Reading an interface edit by edit: a three-helix minibinder on an Arabidopsis NYN domain-containing protein

The target is an NYN domain-containing protein from Arabidopsis, possibly one domain of a longer chain: MTGDVKEGKISVLWDLTDFPVPEGRSIRAIVGSVLARKGYTGEISIKAYGETTNPYPPEDGFTFVHNSDKYWRLNRILVDICLWSLDSPAPYEGPATLMVVAKNIEERSEFVAVIQNLKASGYNTIFVVPDGYSPYGVPIPKVNLAWYWKSLLEGGEPIPDLELQGILLRVKQHETNVF
The binder is a 70-residue minibinder, and this is its starting sequence: MKEQKNELIKEYREIADKIIDASSKYSDEEIREIIFSILYNLLNQLKSRGLISDEKYENHKNLLDSIASA

Modelled complex:
Amino acid sequence: MTGDVKEGKISVLWDLTDFPVPEGRSIRAIVGSVLARKGYTGEISIKAYGETTNPYPPEDGFTFVHNSDKYWRLNRILVDICLWSLDSPAPYEGPATLMVVAKNIEERSEFVAVIQNLKASGYNTIFVVPDGYSPYGVPIPKVNLAWYWKSLLEGGEPIPDLELQGILLRVKQHETNVF
Amino acid sequence: MKEQKNELIKEYREIADKIIDASSKYSDEEIREIIFSILYNLLNQLKSRGLISDEKYENHKNLLDSIASA
Repeated sequence: MTGDVKEGKISVLWDLTDFPVPEGRSIRAIVGSVLARKGYTGEISIKAYGETTNPYPPEDGFTFVHNSDKYWRLNRILVDICLWSLDSPAPYEGPATLMVVAKNIEERSEFVAVIQNLKASGYNTIFVVPDGYSPYGVPIPKVNLAWYWKSLLEGGEPIPDLELQGILLRVKQHETNVF
Repeated sequence: MKEQKNELIKEYREIADKIIDASSKYSDEEIREIIFSILYNLLNQLKSRGLISDEKYENHKNLLDSIASA
């Protein structure tokens, strides 16, 4: 990954019902800490989804979307990813990074398709793995970088590359297809 | 030119948001169909107005095709 990728804008899409922020903490501080440590210098914009009771005042680069229904939030996140990718300079006019913090996206074929196509097209993609993730469960979508939730909250290191390769989603139904 | 692209995306984002907010009145399949129609229409409008490159258009069209068939 080049330094140019780390200079691009960073879009964070965060389901607060799936991944609640501890009281007194903020999404911006949490993601800013770990991203800065990895050399990211780009502007961070945040869109949060959920039914948290923690009000987030309107701020530059922060939006909160309230809804208690998980299906609704996933549909909204999917649309937001598609529109963001179209609005983004990536991959042809500059770098861009997408960080998705939501559970169960790997169970939706639309999400697997969008995230893996974005990575294959040159977008930088980041994912968060929930606590209690089982290596025998459903693999996560193929991404460039990931954190375990606990590590993210503690300002720790991302999942090592070798370990990450072991948990990434494979496109098994398409391995025999010729492009 | 960049301002026109951003305004069009914002307009279509607002339309999609309203559809999703009203989703309890529609079946899951109806919502999916409407959302993808909005996204394809936006893409085609951007291309017809010369607001995105041919490469970006083809990339995003392939993205939408892949999602729609999933």

Everything here, structures and binding changes alike, is a computer model's prediction; nothing was measured.

Let's look at the site first. Most of it is helical. The target's L78, V79, C82, L83 and L86 form a greasy strip, with charged neighbors R76, D80, D87 and E110. W72 and Y71 sit toward one end, and a loop, S88 to Y92, lies at the other. The binder's helix 1 places R13 and D17 among those charges. Helix 2 lays leucines on the strip. Helix 3 reaches the loop through K56 and the target's V114 and N117 through L63. The starting design is our first baseline.

Trial 1. Entry for the variant with I to A at position 9, R to I at position 13 and D to N at position 17, all in helix 1. Verdict: a much impaired binder, by prediction. The baseline stays. Before the edits, I9 rests on the target's L86 and D87, R13 pairs with D80, and D17 pairs with R76. Afterward the model can't place these residues reliably, so there are no new contacts to read. The likely reason is that the trio strips out greasy bulk and two charges at once, but we can't say which loss matters most.

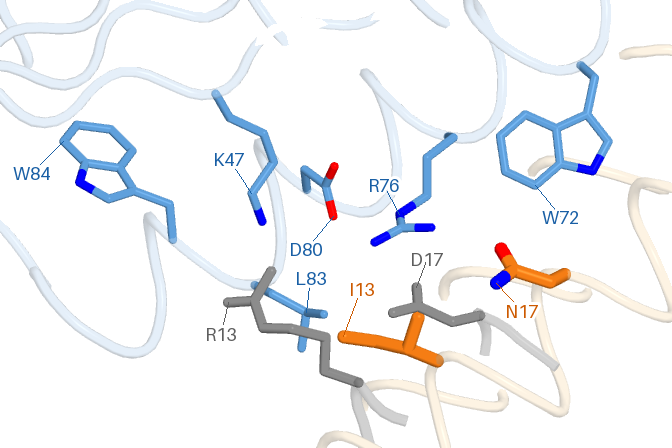
R to I at position 13 and D to N at position 17, near the target's K47, R76, D80 and L83; old side chains are gray, new ones orange and target residues blue. Here and below, any dashes link polar atoms that lie close in one sampled model; a bond that most other predictions lack is treated as absent in the text.

Trial 2. With the starting design as the baseline, I to L at position 20 and E to R at position 55 are predicted to raise affinity for the target. This variant becomes the baseline. In helix 1, L20 still covers the target's W72 and R76, and it trades V79 for N75. In helix 3, R55 leans on the target's Y92 just as E55 did. Nearby, H60 gains a hydrogen bond to Y123. The contacts at 20 and 55 hardly change, so they don't explain the gain, and the two edits share the credit.

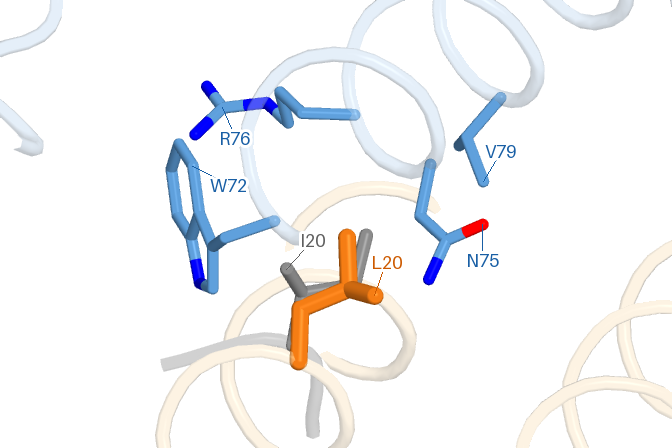
I to L at position 20, beside the target's W72, N75, R76 and V79.

Trial 3. If R to K at position 13, L to I at position 20 and I to V at position 35 are applied to the binder, predicted binding will go down, and by a lot. The baseline holds. K13 keeps its positive charge and its touch on the target's L83, but it loses the salt bridge to D80 and now sits near both K47 and R76. That leaves a positive charge among positive neighbors without its partner, a plausible cost. I20 also gives up N75, while V35 still meets V79, so the blame can't be assigned to one edit.

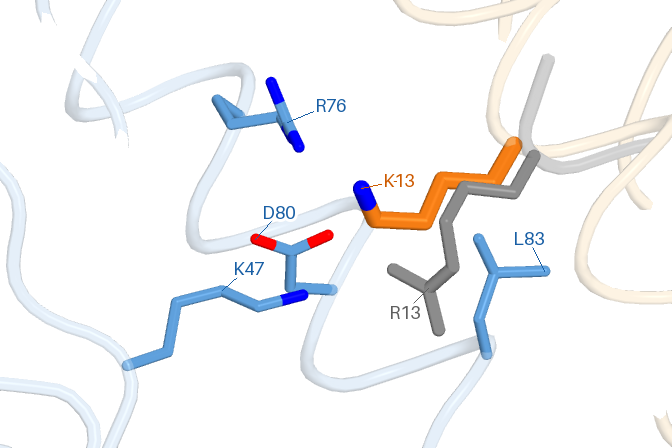
R to K at position 13, with the target's K47, R76, D80 and L83.

Trial 4. After K to H at position 56 and L to V at position 63, both in helix 3, the binder is predicted to hold on to the target far more loosely than the baseline does. Nothing is carried forward. K56 had been bonding to the target's backbone at S85, S88 and A90. H56 makes none of those bonds and only rests against L86 and P89. Histidine is shorter and usually uncharged, which probably suits this spot poorly. V63 also loses V114 and L118, so position 56 isn't isolated.

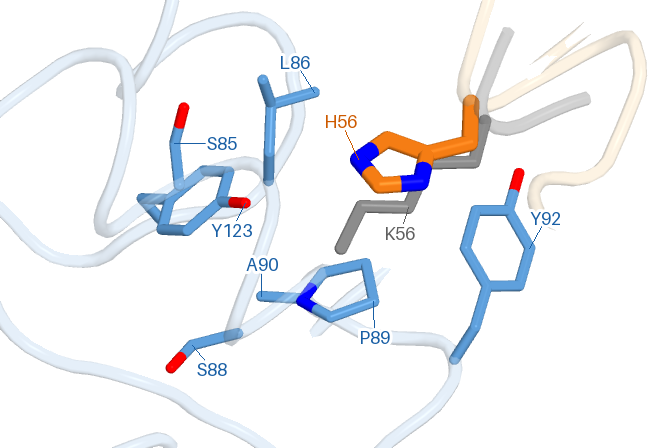
K to H at position 56, near the target's S85, L86, S88, P89 and A90.

Trial 5. Entry for the variant with A to K at position 16 and R to I at position 32. Verdict: a badly impaired binder, the model expects, and the baseline stays. A16 is a small residue close to the target's V79. K16 does gain a salt bridge with D80, but it also crowds the positive K47 and R76, which may cancel the benefit. In helix 2, I32 gives up the salt bridge to E110 and touches N75 instead. The two effects can't be separated here.

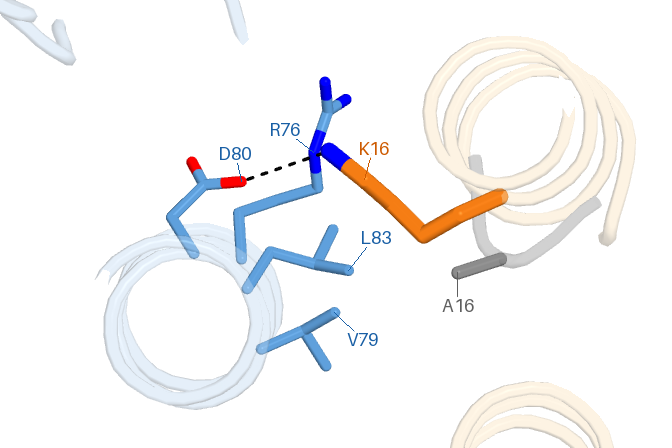
A to K at position 16, with the target's R76, V79, D80 and L83.

Trial 6. With the winner of trial 2 still the baseline, R to L at position 55 and K to Y at position 56 are predicted to lower affinity for the target sharply. Neither is kept. L55 still covers the target's Y92. Y56 makes one bond to the backbone of L86, where K56 reached S85, S88 and A90. As with histidine, the lysine's positive charge is gone, which probably hurts, though L55 came along too.

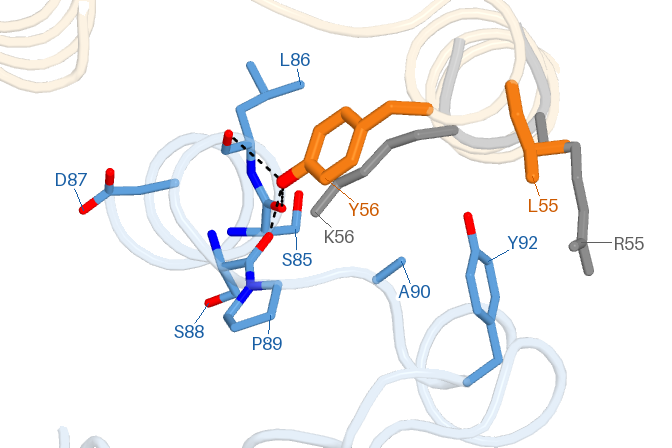
R to L at position 55 and K to Y at position 56, near the target's S85, L86, S88, A90 and Y92.

Trial 7. If D to N at position 21, D to N at position 28 and L to I at position 39 are applied to the binder, predicted binding will stay about flat. The baseline doesn't change. N21 gains a hydrogen bond to the target's W72, while N28 loses its bond to Y71. I39 covers C82 and L83 just as L39 did, which makes sense for two greasy side chains of equal size. The gains and losses may simply offset one another.

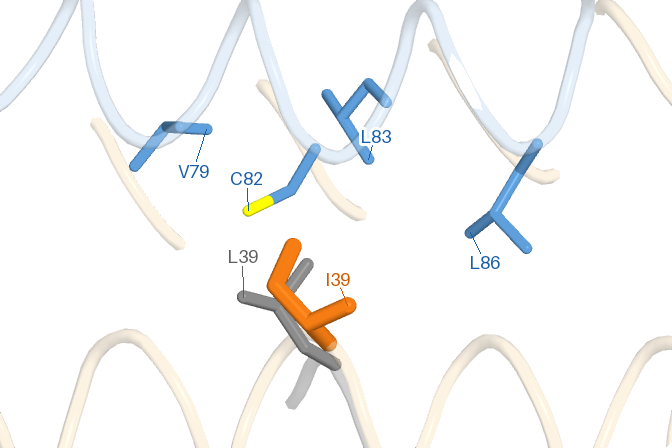
L to I at position 39, on the target's V79, C82, L83 and L86.

Trial 8. After D to S at position 28, I to R at position 35 and N to F at position 59, the binder is predicted to hold on to the target more loosely than the baseline does. The edits are dropped. R35 picks up a salt bridge with the target's E110 and a bond to N75, yet the design still slips. S28 loses Y71. F59 swaps a hydrogen bond to S121 for greasy contact with P91, S121 and Y123. Losing polar contacts may count here, but three edits moved together.

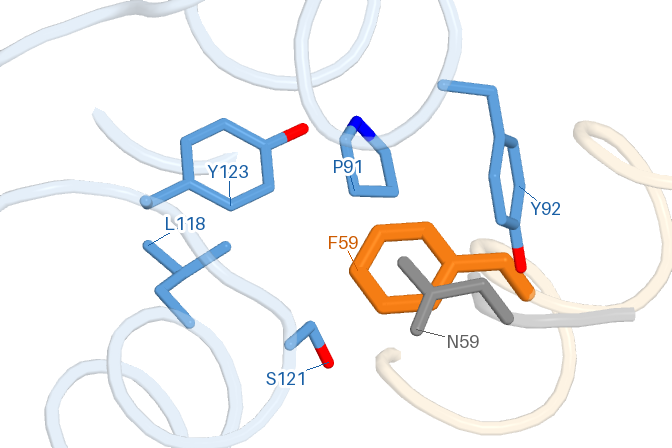
N to F at position 59, near the target's P91, Y92, S121 and Y123.

Trial 9. Entry for the variant with D to N at position 17, R to Q at position 55 and I to V at position 67. Verdict: an equivalent binder, as predicted, so the baseline stays. N17 replaces the salt bridge to the target's R76 with a hydrogen bond. Q55 still rests on Y92, and V67 keeps E110, A113 and V114. Each new side chain stays close in size to the old one, which probably explains the calm. It also suggests that D to N at 17 wasn't the main trouble in trial 1.

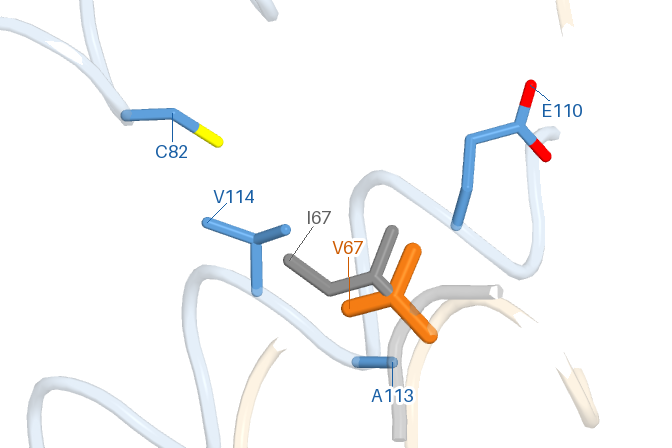
I to V at position 67, beside the target's E110, A113 and V114.

Trial 10. Against the same baseline, R to V at position 32, L to V at position 46 and L to I at position 63 are predicted to keep affinity for the target about where it was. Nothing is carried forward. V32 loses the salt bridge to the target's E110, and V46 still covers L86. I63 drifts off V114 and N117 to graze S85, L118, S121 and Y123. So the E110 salt bridge looks dispensable, at least in this company.

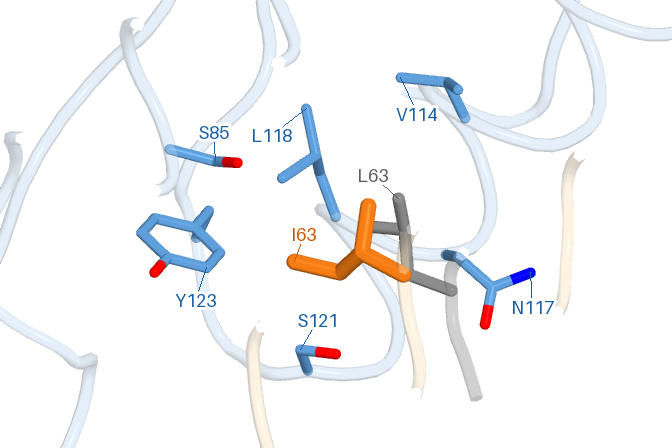
L to I at position 63, near the target's V114, N117, L118 and S121.

Trial 11. If D to E at position 21 and L to P at position 63 are applied to the binder, predicted binding will go down steeply. The baseline stands. E21 sits near the target's W72 much as D21 did. P63 keeps N117 but loses V114 and L118. Proline is also a poor fit inside a helix, so it is the likelier culprit, though not a proven one.

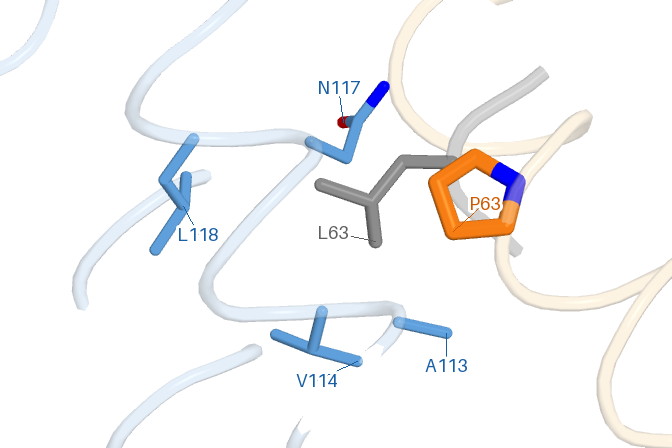
L to P at position 63, with the target's V114, N117 and L118.

Trial 12. After D to F at position 21 and R to M at position 55, the binder is predicted to hold on to the target far more loosely than the baseline does. Both edits are set aside. F21 only grazes the target's W72, and M55 still covers Y92. The direct contacts don't explain so large a drop. Elsewhere, L63 loses V114 and L118, and H60 no longer rests on Y123.

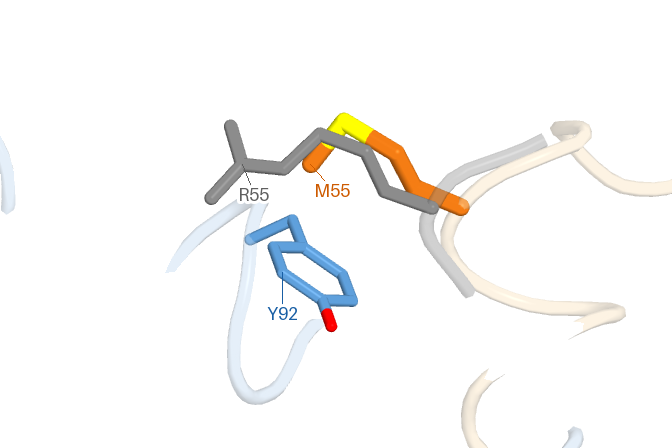
R to M at position 55, against the target's Y92.

Trial 13. Entry for the variant with R to E at position 55 and N to I at position 59. Verdict: an impaired binder, by prediction, and the baseline remains. E55 still touches the target's Y92. I59 keeps Y92 and adds P91, but it can't make the hydrogen bond N59 had with S121. As with phenylalanine in trial 8, a greasy side chain replaces a polar one, a reasonable suspect, with E55 as an unseparated partner.

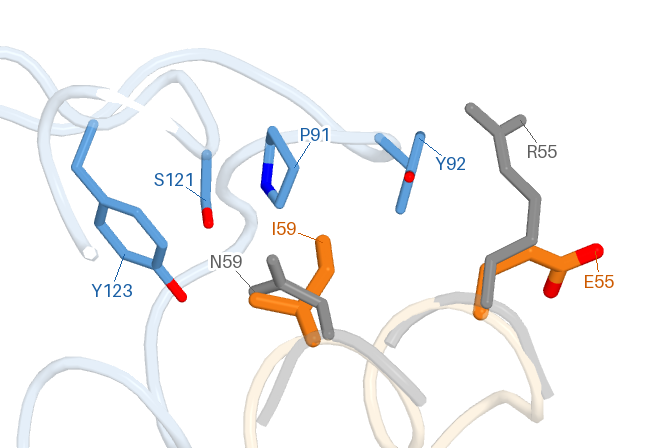
R to E at position 55 and N to I at position 59, near the target's P91, Y92 and S121.

Trial 14. Measured against the baseline, R to K at position 32, H to V at position 60 and L to V at position 63 are predicted to leave affinity about level. No edit is adopted. K32 loses the salt bridge to the target's E110. V60 gives up its hydrogen bonds to S85 and Y123 and keeps only L86. V63 retains L118 alone. That is a lot of lost contact for no predicted change, and the contacts gained in helix 1, by R13, A16 and D17, may compensate.

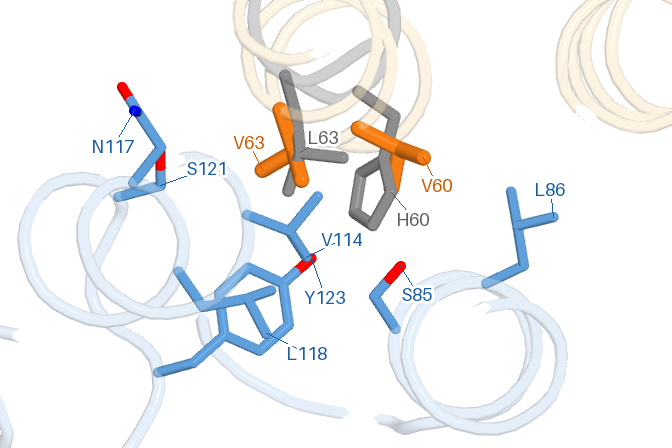
H to V at position 60 and L to V at position 63, near the target's S85, L86, L118 and Y123.

Trial 15. If K to R at position 5, L to V at position 63 and I to V at position 67 are applied to the binder, predicted binding will go up. This variant becomes the baseline. R5 exchanges a hydrogen bond to the target's L86 backbone for a salt bridge with D87, a natural match of opposite charges. V63 keeps V114 and N117, and V67 keeps E110. The two valines sat in level variants earlier, which points toward R5, but no trial tests it alone.

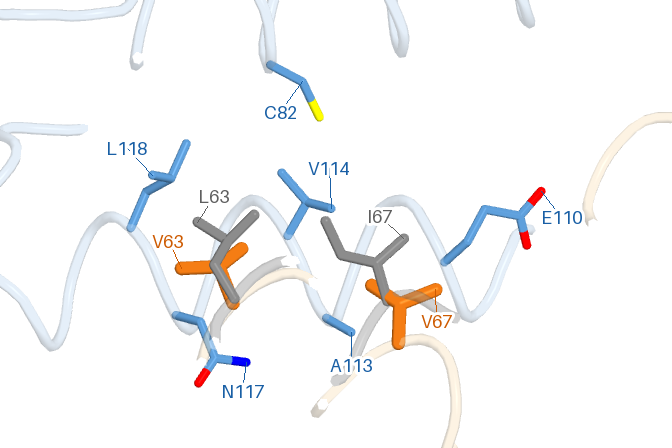
L to V at position 63 and I to V at position 67, near the target's E110, V114 and N117.

The best design overall is the one from trial 15, which differs from the start at positions 5, 20, 55, 63 and 67: MKEQRNELIKEYREIADKILDASSKYSDEEIREIIFSILYNLLNQLKSRGLISDRKYENHKNVLDSVASA

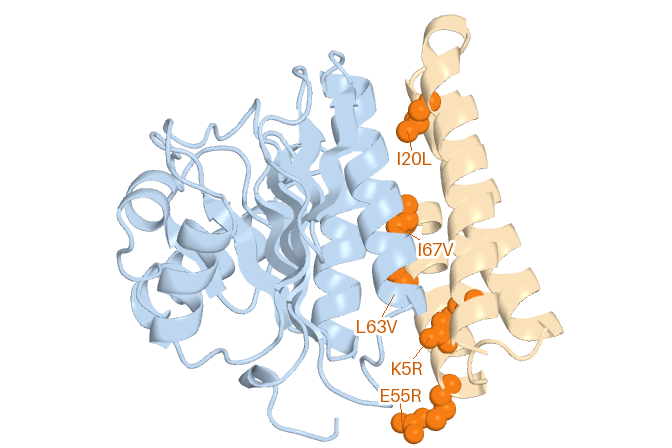
The whole final complex, with the target in pale blue, the binder in pale orange, and the side chains that differ from the start as orange spheres.

So what does this target seem to want from a binder? The predictions favor a lysine at position 56, reaching the backbone of the target's loop; histidine and tyrosine both came with large losses. They favor arginine at 13, close to D80, since isoleucine and lysine both fared badly, though always with other edits. At 59, polar asparagine beside S121 looks safer than phenylalanine or isoleucine. At 16, the small alanine looks safer than a lysine near K47 and R76.

The greasy strip needs aliphatic cover, but its exact shape is forgiving: isoleucine at 39 and valine at 46 and 67 all appear in variants that hold level or better. Position 63 accepts valine or isoleucine in some combinations, while proline is best avoided. At 20, leucine belongs to the better designs. Position 32 tolerates valine or lysine, so its salt bridge to E110 seems optional.

Position 55 stays open. Arginine is in the best design and glutamine holds level, while leucine, methionine and glutamate appear only in losing combinations. Arginine at 5, facing D87, is promising but unproven. The broad lesson is to match charges carefully, keep the polar reach to the loop, and not assume that an added contact means tighter predicted binding.